# Editing a nanobody against a DUF1858 protein

The target is a DUF1858 domain-containing protein from Lactobacillales.

Target sequence: MIQLDINAKLYDLATEHPEIIDLMDDLGFHEIKMPGMLQTAGRMATIPMGAKMKHIDWDKIVIAFAEAGFEFSNQKVEE

Starting nanobody, numbered sequentially along the chain: EVQLLESGGGLVQAGDSLRLSCAASGRTSSIALMGWFRQAPGKEREFVAAIEVSSGNTYYADSVKGRFTISRDNAKNTVYLQMNSLKPEDTAIYYCAAVSVYRDDYDGSPKLGLYWGQGTQVTVSS

Predicted starting complex, target first:
């Protein structure tokens, strides 16, 4: 399981793991594919914040990410 | 629809301060995030700072932490970027950005809108 920092900005996570873009889109975050949205909102927001704005159940996100091999943690990812 | 108007740019010397303003108009009650980006010639646009409207929480790029402060005047729907200890590498066009949340007319789901100002030039000479 790949560990994702739950506090990381969406832009940083998607840059390191581009497959997150389609995963978020499939969950209802269609704006992730809008021109400029990832580079703007994605640099300001975490995945939990995006879930709040889009009213998407956190449990659905956790399940979908786990099926793709990702797990959220509050441990900072080393660069 | 949201409209953003930047002001406060100019030519200054290294070590000086500038304060940028971004006034929002239109559907301002839908704005969830406001922030600043910058683009130097030949470089990609980069994030500078952002503020979440509901919480007041602020976020900064590492390159500006401790030197720049973002703030918001809720009554005027205006965001400010106080830029202190300016360096020549801060030279760029500074863009205000806003993210709004609104309901889709077709299915009622929450949608995000992205809005940009036209930019204001900041030039820092050594």
């Amino acid at each position: 399981m790949i560990q994702l920092d739950i506090n990381a900005k969406l832009y940083d996570l998607a840059t390191e793991h581009p497959e997150i873009i389609d995963l978020m889109d499939d969950l209802g975050f269609h704006e992730i594919k809008m021109p400029g949205m990832l580079q703007t909102a994605g640099r300001m927001a975490t995945i939990p914040m995006g879930a709040k704005m889009k009213h998407i159940d956190w449990d659905k996100i956790v399940i979908a990410f786990a099926e793709a091999g990702f797990e959220f943690s509050n441990q900072k990812v080393e660069e | 629809e949201v409209q953003l108007l930047e002001s406060g740019g100019g030519l200054v010397q290294a070590g000086d301060s500038l304060r940028l303003s971004c006034a929002a108009s239109g559907r301002t009650s839908s704005i969830a995030l406001m922030g600043w980006f910058r683009q130097a010639p030949g470089k990609e646009r980069e994030f500078v700072a952002a503020i979440e409207v509901s919480s007041g929480n602020t976020y900064y790029a590492d390159s500006v932490k401790g030197r720049f402060t973002i703030s918001r005047d809720n009554a005027k729907n205006t965001v400010y970027l106080q830029m202190n200890s300016l360096k020549p590498e801060d030279t760029a066009i500074y863009y205000c950005a806003a993210v709004s949340v609104y309901r889709d007319d077709y299915d009622g789901s929450p949608k995000l809108g992205l809005y940009w100002g036209q930019g204001t030039q900041v030039t820092v000479s050594s």

Every structure and effect described here is a computed prediction, not a measurement.

## CDR2 and its neighbors

Round 1. What do E52F, Y59L and G113A together do to binding?

Prediction: They weaken it greatly. In the starting design, our baseline, binder Glu52 rests on target Met49 and binder Tyr59 on target Lys9, while Gly113 in CDR3 grazes target Met37. The variant has no reliable pose, and no single edit can be blamed.

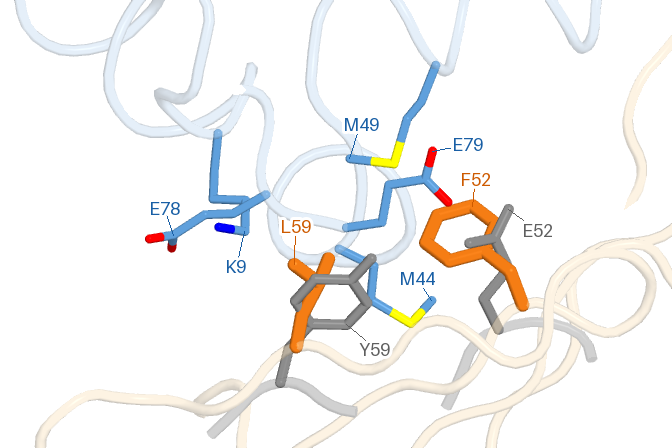
Y59L and E52F near target Lys9, Met44 and Met49, with old side chains gray, new ones orange and target residues blue. Only one of the repeated predictions is pictured each time, with dashes for its possible hydrogen bonds; the discussion ignores those that don't recur across predictions.

Round 2. Can the A50Y variant out-bind the baseline?

Prediction: No, it falls short. Binder Ala50 lies against target Met44, and with tyrosine the complex cannot be placed confidently. The ring may be too large for this space.

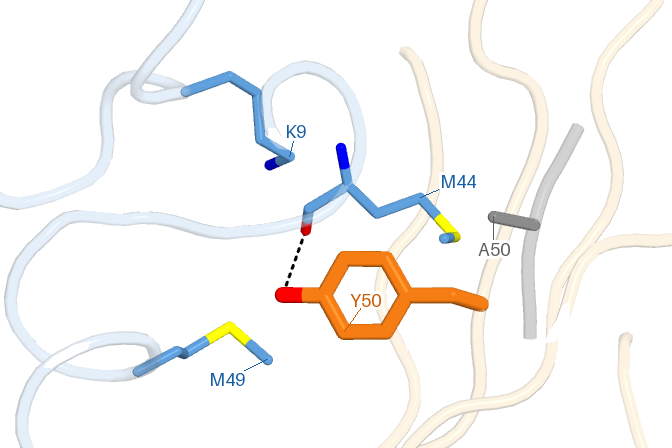
A50Y with target Lys9, Met44 and Met49.

## The loops around target Met49 to His55

Round 3. After P110F, how well does the nanobody bind?

Prediction: Probably better than before, and P110F joins the baseline. Like proline, Phe110 in CDR3 contacts target Lys54 and His55 and hydrogen-bonds to that lysine through its backbone. The aromatic ring may cover these partners better. Elsewhere, binder Glu52 gains a salt bridge to target Lys52.

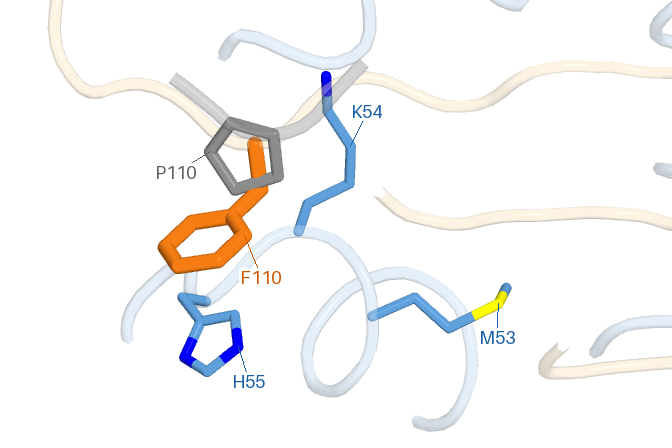
P110F with target Met53, Lys54 and His55.

Round 4. What does N57S do to binding?

Prediction: Nothing notable; binding holds steady, and the edit is dropped. Neither side chain at this CDR2 position makes lasting contact with the target, which probably explains the tie.

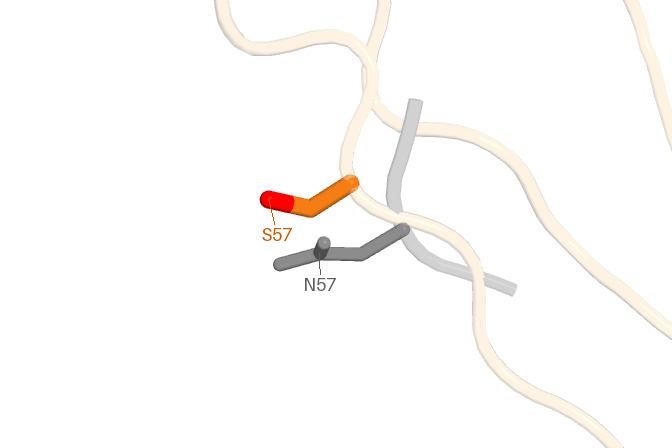
N57S, with no target residue near enough to draw.

Round 5. Can the L112R variant out-bind the baseline?

Prediction: No, it falls far short. Leu112 in CDR3 nestles among target Glu31, Met53 and Lys54, with a backbone hydrogen bond to the glutamate. Arginine might seem a natural partner for that acid, but it yields no dependable pose. The site may need leucine's compact, nonpolar shape.

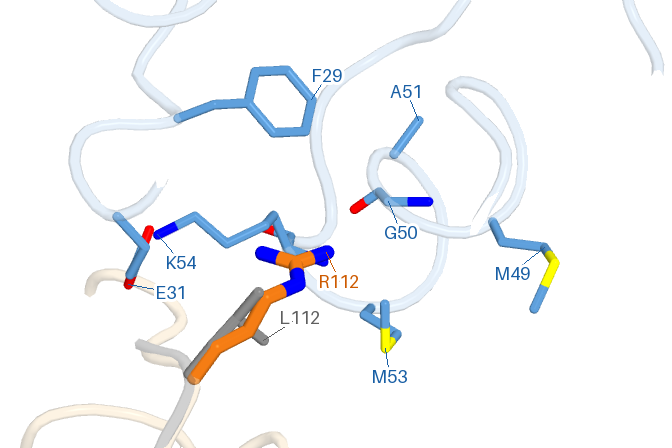
L112R laid onto the earlier pose, near target Glu31, Met53 and Lys54.

Round 6. After L33D, how well does the nanobody bind?

Prediction: Probably far less well than before. Leu33 in CDR1 leans on target Met49 and Met53, and aspartate leaves the docking uncertain. Burying a charge among methionines likely costs hydration and returns little.

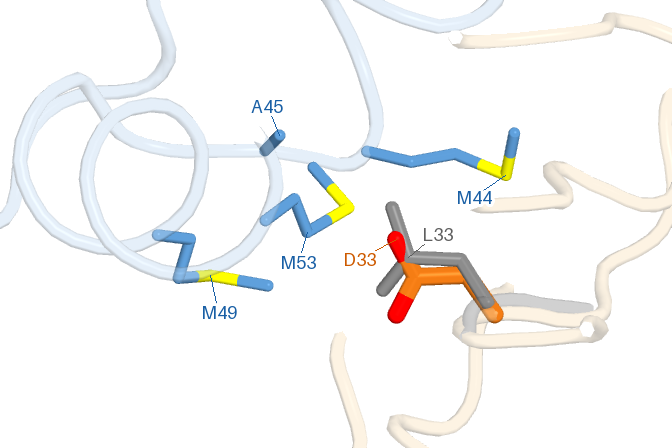
L33D laid onto the earlier pose, near target Met44, Met49 and Met53.

Round 7. What does F110I do to binding?

Prediction: It weakens binding. Binder Ile110 keeps the backbone hydrogen bond and packing with target Lys54 but loses target His55. Hydrophobicity alone seems insufficient, as the shorter, branched chain lacks the ring's reach and flat face.

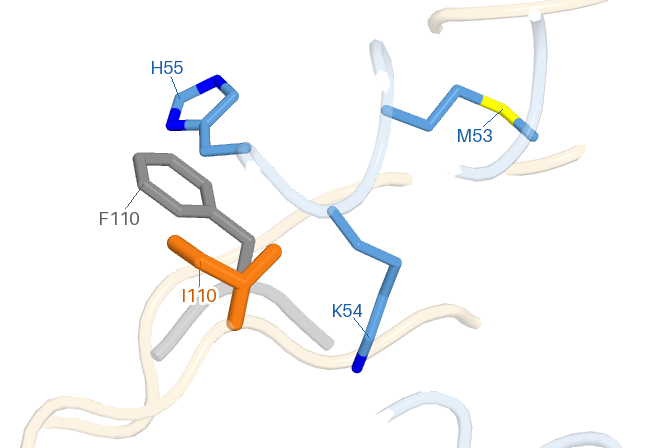
F110I with target Met53, Lys54 and His55.

Round 8. Can the F110D variant out-bind the baseline?

Prediction: No, it falls short. Binder Asp110 retains the contacts with target Lys54 and trades packing against target His55 for a hydrogen bond. No salt bridge to the lysine appears, and the new bond apparently cannot replace the ring.

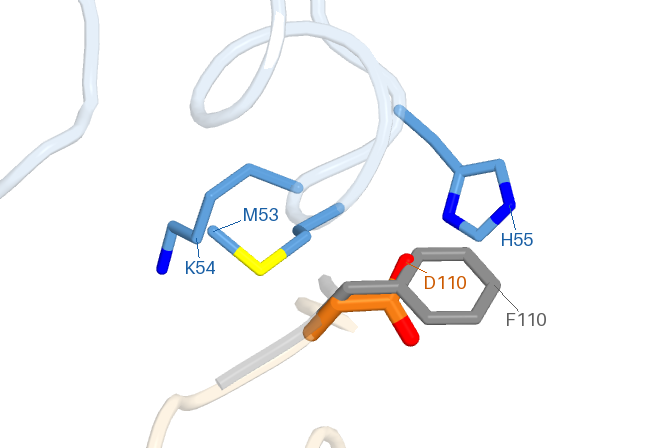
F110D with target Met53, Lys54 and His55.

Round 9. After F110E, how well does the nanobody bind?

Prediction: Probably less well than before. The longer Glu110 preserves the binder's contacts with target Lys54 and His55 and adds a hydrogen bond to the histidine. Reaching both residues is therefore not enough, which suggests that the aromatic surface itself matters. The baseline keeps Phe110.

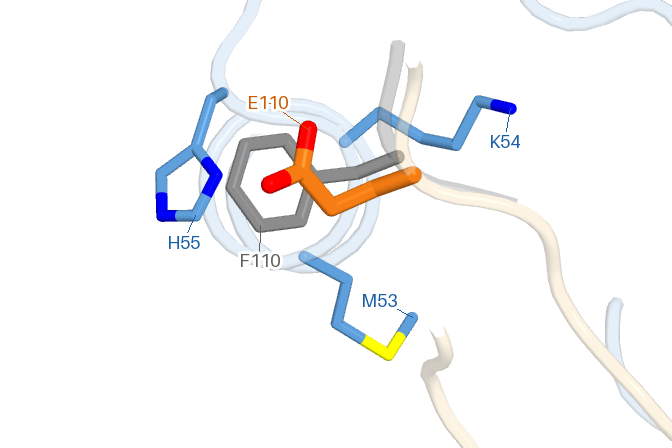
F110E with target Met53, Lys54 and His55.

## The target helix at Thr40 to Met44 and its surroundings

Round 10. What does G35E do to binding?

Prediction: It weakens binding. Gly35 in CDR1 only brushes target Met44, whereas glutamate presses on target Thr40 and the pose shifts. Binder Ser109 gains contact with target Lys54, and binder Phe110 gains packing and a backbone hydrogen bond with target Met53. However, binder Ala32 and Leu33 lose their methionine contacts. A large, charged side chain may not fit here without displacing CDR1.

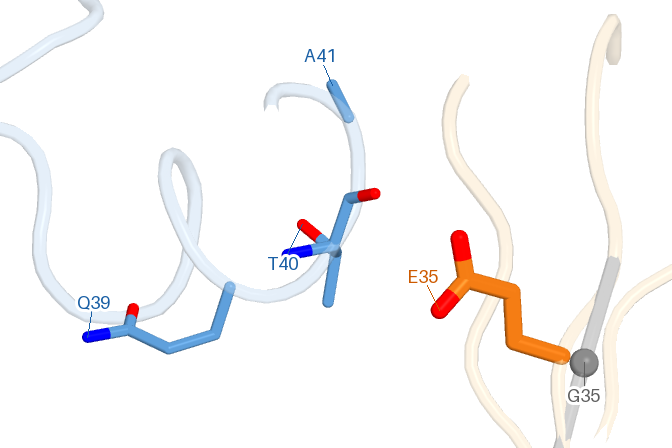
G35E near target Gln39, Thr40 and Ala41, with the old binder laid onto the new pose.

Round 11. Can the E52D variant out-bind the baseline?

Prediction: No, it ties, so the binder keeps Glu52. The shorter aspartate still touches target Met49 but gives up the salt bridge to target Lys52. That bridge thus seems to contribute little.

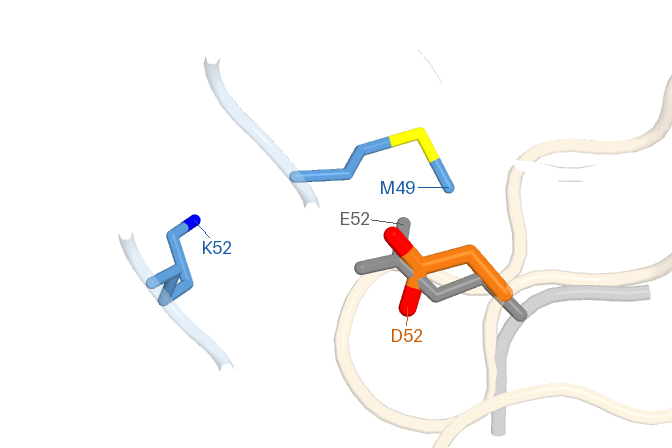
E52D with target Met49 and Lys52.

Round 12. After A50I, Y59Q and S109T, how well does the nanobody bind?

Prediction: Probably better than before, and all three edits enter the baseline. Binder Ile50 extends alanine's contact with target Met44 to Arg43. Where tyrosine lay on target Lys9, binder Gln59 now lies along target Arg43 and hydrogen-bonds to its backbone. Binder Thr109 meets target Lys54 and His55, whereas serine had no steady partner.

The pose also moves. Binder Phe37, Glu52 and Val99 pick up target Gln39, Met44 and Met37 respectively, while CDR1 lets go of target Met49 and Met53. Closer engagement of the helix may explain the gain, but the edits' contributions cannot be separated.

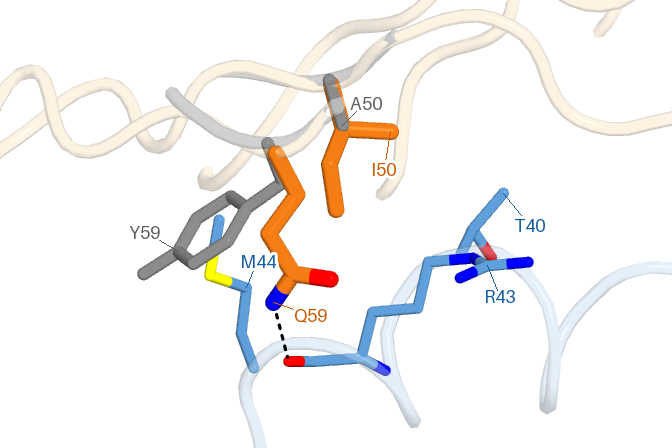
Y59Q and A50I near target Thr40, Arg43 and Met44, with the old binder laid onto the new pose.

Round 13. What does L112Y do to binding?

Prediction: It weakens binding. Binder Leu112 now sits among target Glu31, Met37 and Met53. Tyrosine still touches the first two but loses Met53 and the backbone hydrogen bond to Glu31, and binder Glu52 comes away from target Met44. As with arginine, a larger, more polar residue seems to fit poorly.

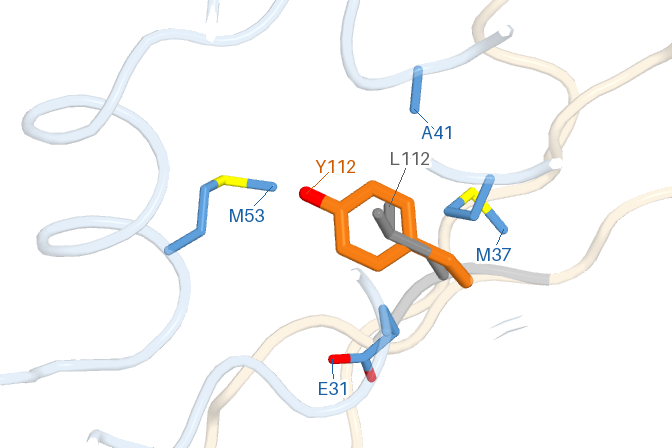
L112Y with target Glu31, Met37, Ala41 and Met53.

Round 14. Can E52D, made on the present baseline, out-bind it?

Prediction: Yes, it can, and the edit is kept. In this pose binder Glu52 lies against target Met44 with no salt bridge, and aspartate scarcely reaches that methionine. Binder Leu33 gains target Ala41, while binder Val99 loses target Met37. Drawing an unpaired charge back from a nonpolar surface may help. In round 11 the same edit also cost a salt bridge, which could be why it only tied.

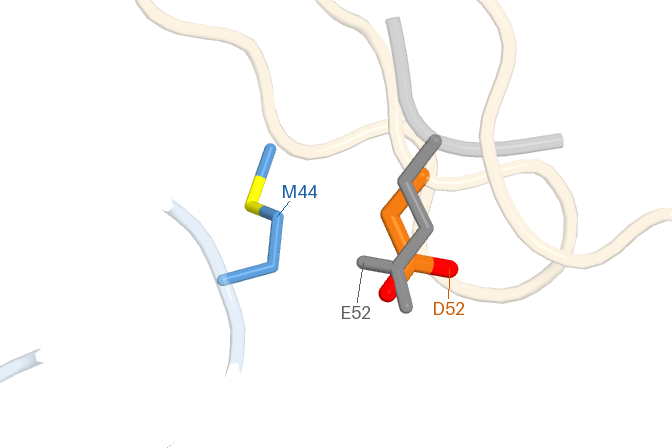
E52D with target Met44.

## CDR3 against target Pro35 to Ala41

Round 15. After V99L, how well does the nanobody bind?

Prediction: Probably far less well than before. Binder Val99 touches target Ala41, and leucine adds target Met37. Binder Leu33 loses target Ala41, binder Ile50 exchanges target Thr40 for Arg43, and the backbone of binder Gly108 bonds to target His55. The extra bulk may disturb neighboring packing, though the contacts do not readily explain so large a drop.

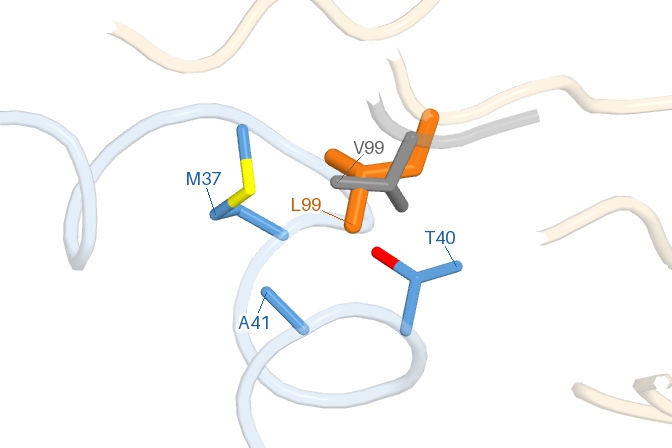
V99L with target Met37, Thr40 and Ala41.

Round 16. What do A97V, V99G and L114I together do to binding?

Prediction: They weaken it greatly. Binder Val97 meets target Thr40 more fully than alanine does, binder Ile114 keeps leucine's partners (target Gly36, Met37 and Thr40), and binder Gly99 loses target Ala41. Binder Leu33 moves from target Met44 to Thr40, leaving that methionine to binder Ile50 and Asp52. Glycine may open a cavity and loosen the loop, but its effect is not isolated.

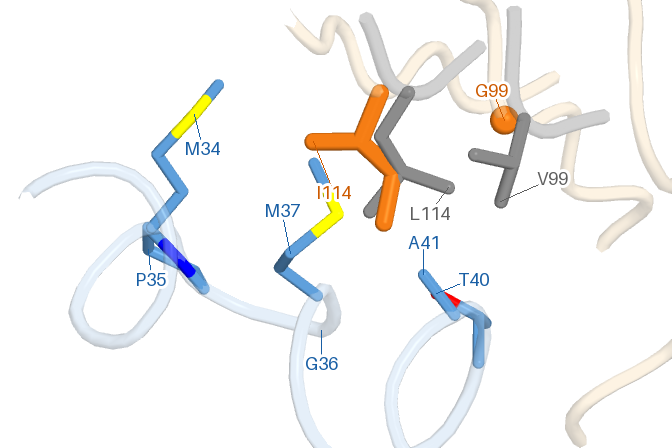
L114I and V99G near target Gly36, Met37, Thr40 and Ala41.

Round 17. Can a variant with L33I, F110Q and L114R out-bind the baseline?

Prediction: No, it falls far short. Binder Ile33 retains target Ala41 and Met44. Binder Gln110 keeps phenylalanine's current contacts: packing against target Met53 and backbone hydrogen bonds with Met53 and Lys54. Binder Arg114 bonds to the backbone of target Pro35 but loses target Thr40, while CDR2 gains contacts with target Arg43 and Met44. Replacing nonpolar side chains with polar ones may be costly, although no one edit can be singled out.

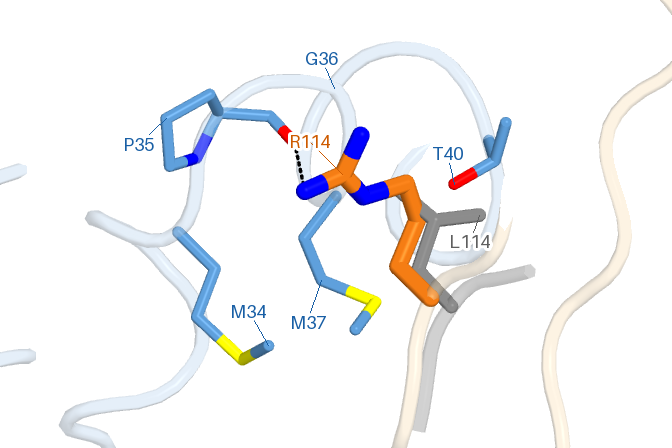
L114R near target Pro35, Gly36, Met37 and Thr40.

## The whole interface

The best design is the baseline from round 14, carrying A50I, E52D, Y59Q, S109T and P110F. It is predicted to bind far better than the start, with a confidently modelled interface.

Final sequence: EVQLLESGGGLVQAGDSLRLSCAASGRTSSIALMGWFRQAPGKEREFVAIIDVSSGNTQYADSVKGRFTISRDNAKNTVYLQMNSLKPEDTAIYYCAAVSVYRDDYDGTFKLGLYWGQGTQVTVSS

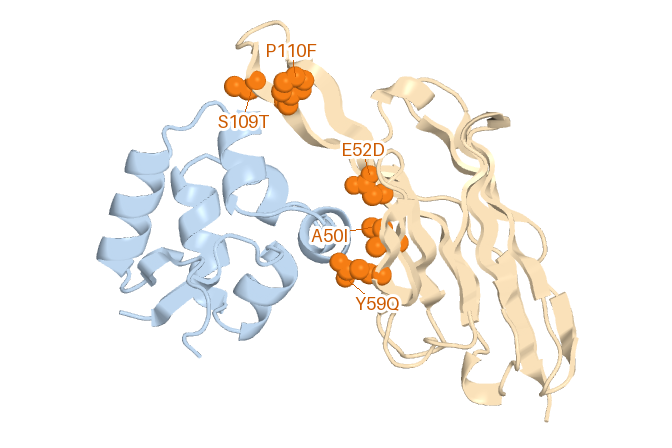
The final complex, with the target pale blue, the binder pale orange and side chains that differ from the start as orange spheres.

The predictions favor a mostly nonpolar, closely fitted cover over target Gly36 to Met44. Binder Leu33, Ile50, Val99 and Leu114 supply aliphatic side chains, and framework Phe37, Phe47 and Trp116 add aromatic ones. Binder Gln59 offers a hydrogen bond to the backbone of target Arg43, and in this pose the short Asp52 is preferred to glutamate.

Against target Glu31, Met53 and Lys54, they favor an aromatic ring at binder position 110 and leucine at 112, both anchored by backbone hydrogen bonds, with Thr109 alongside.

They disfavor acids at binder positions 33, 35 and 110, tyrosine at 50, leucine at 99, and bulky polar residues at 112. On this methionine-rich surface, a side chain of fitting size and shape appears to matter more than an added hydrogen bond or salt bridge.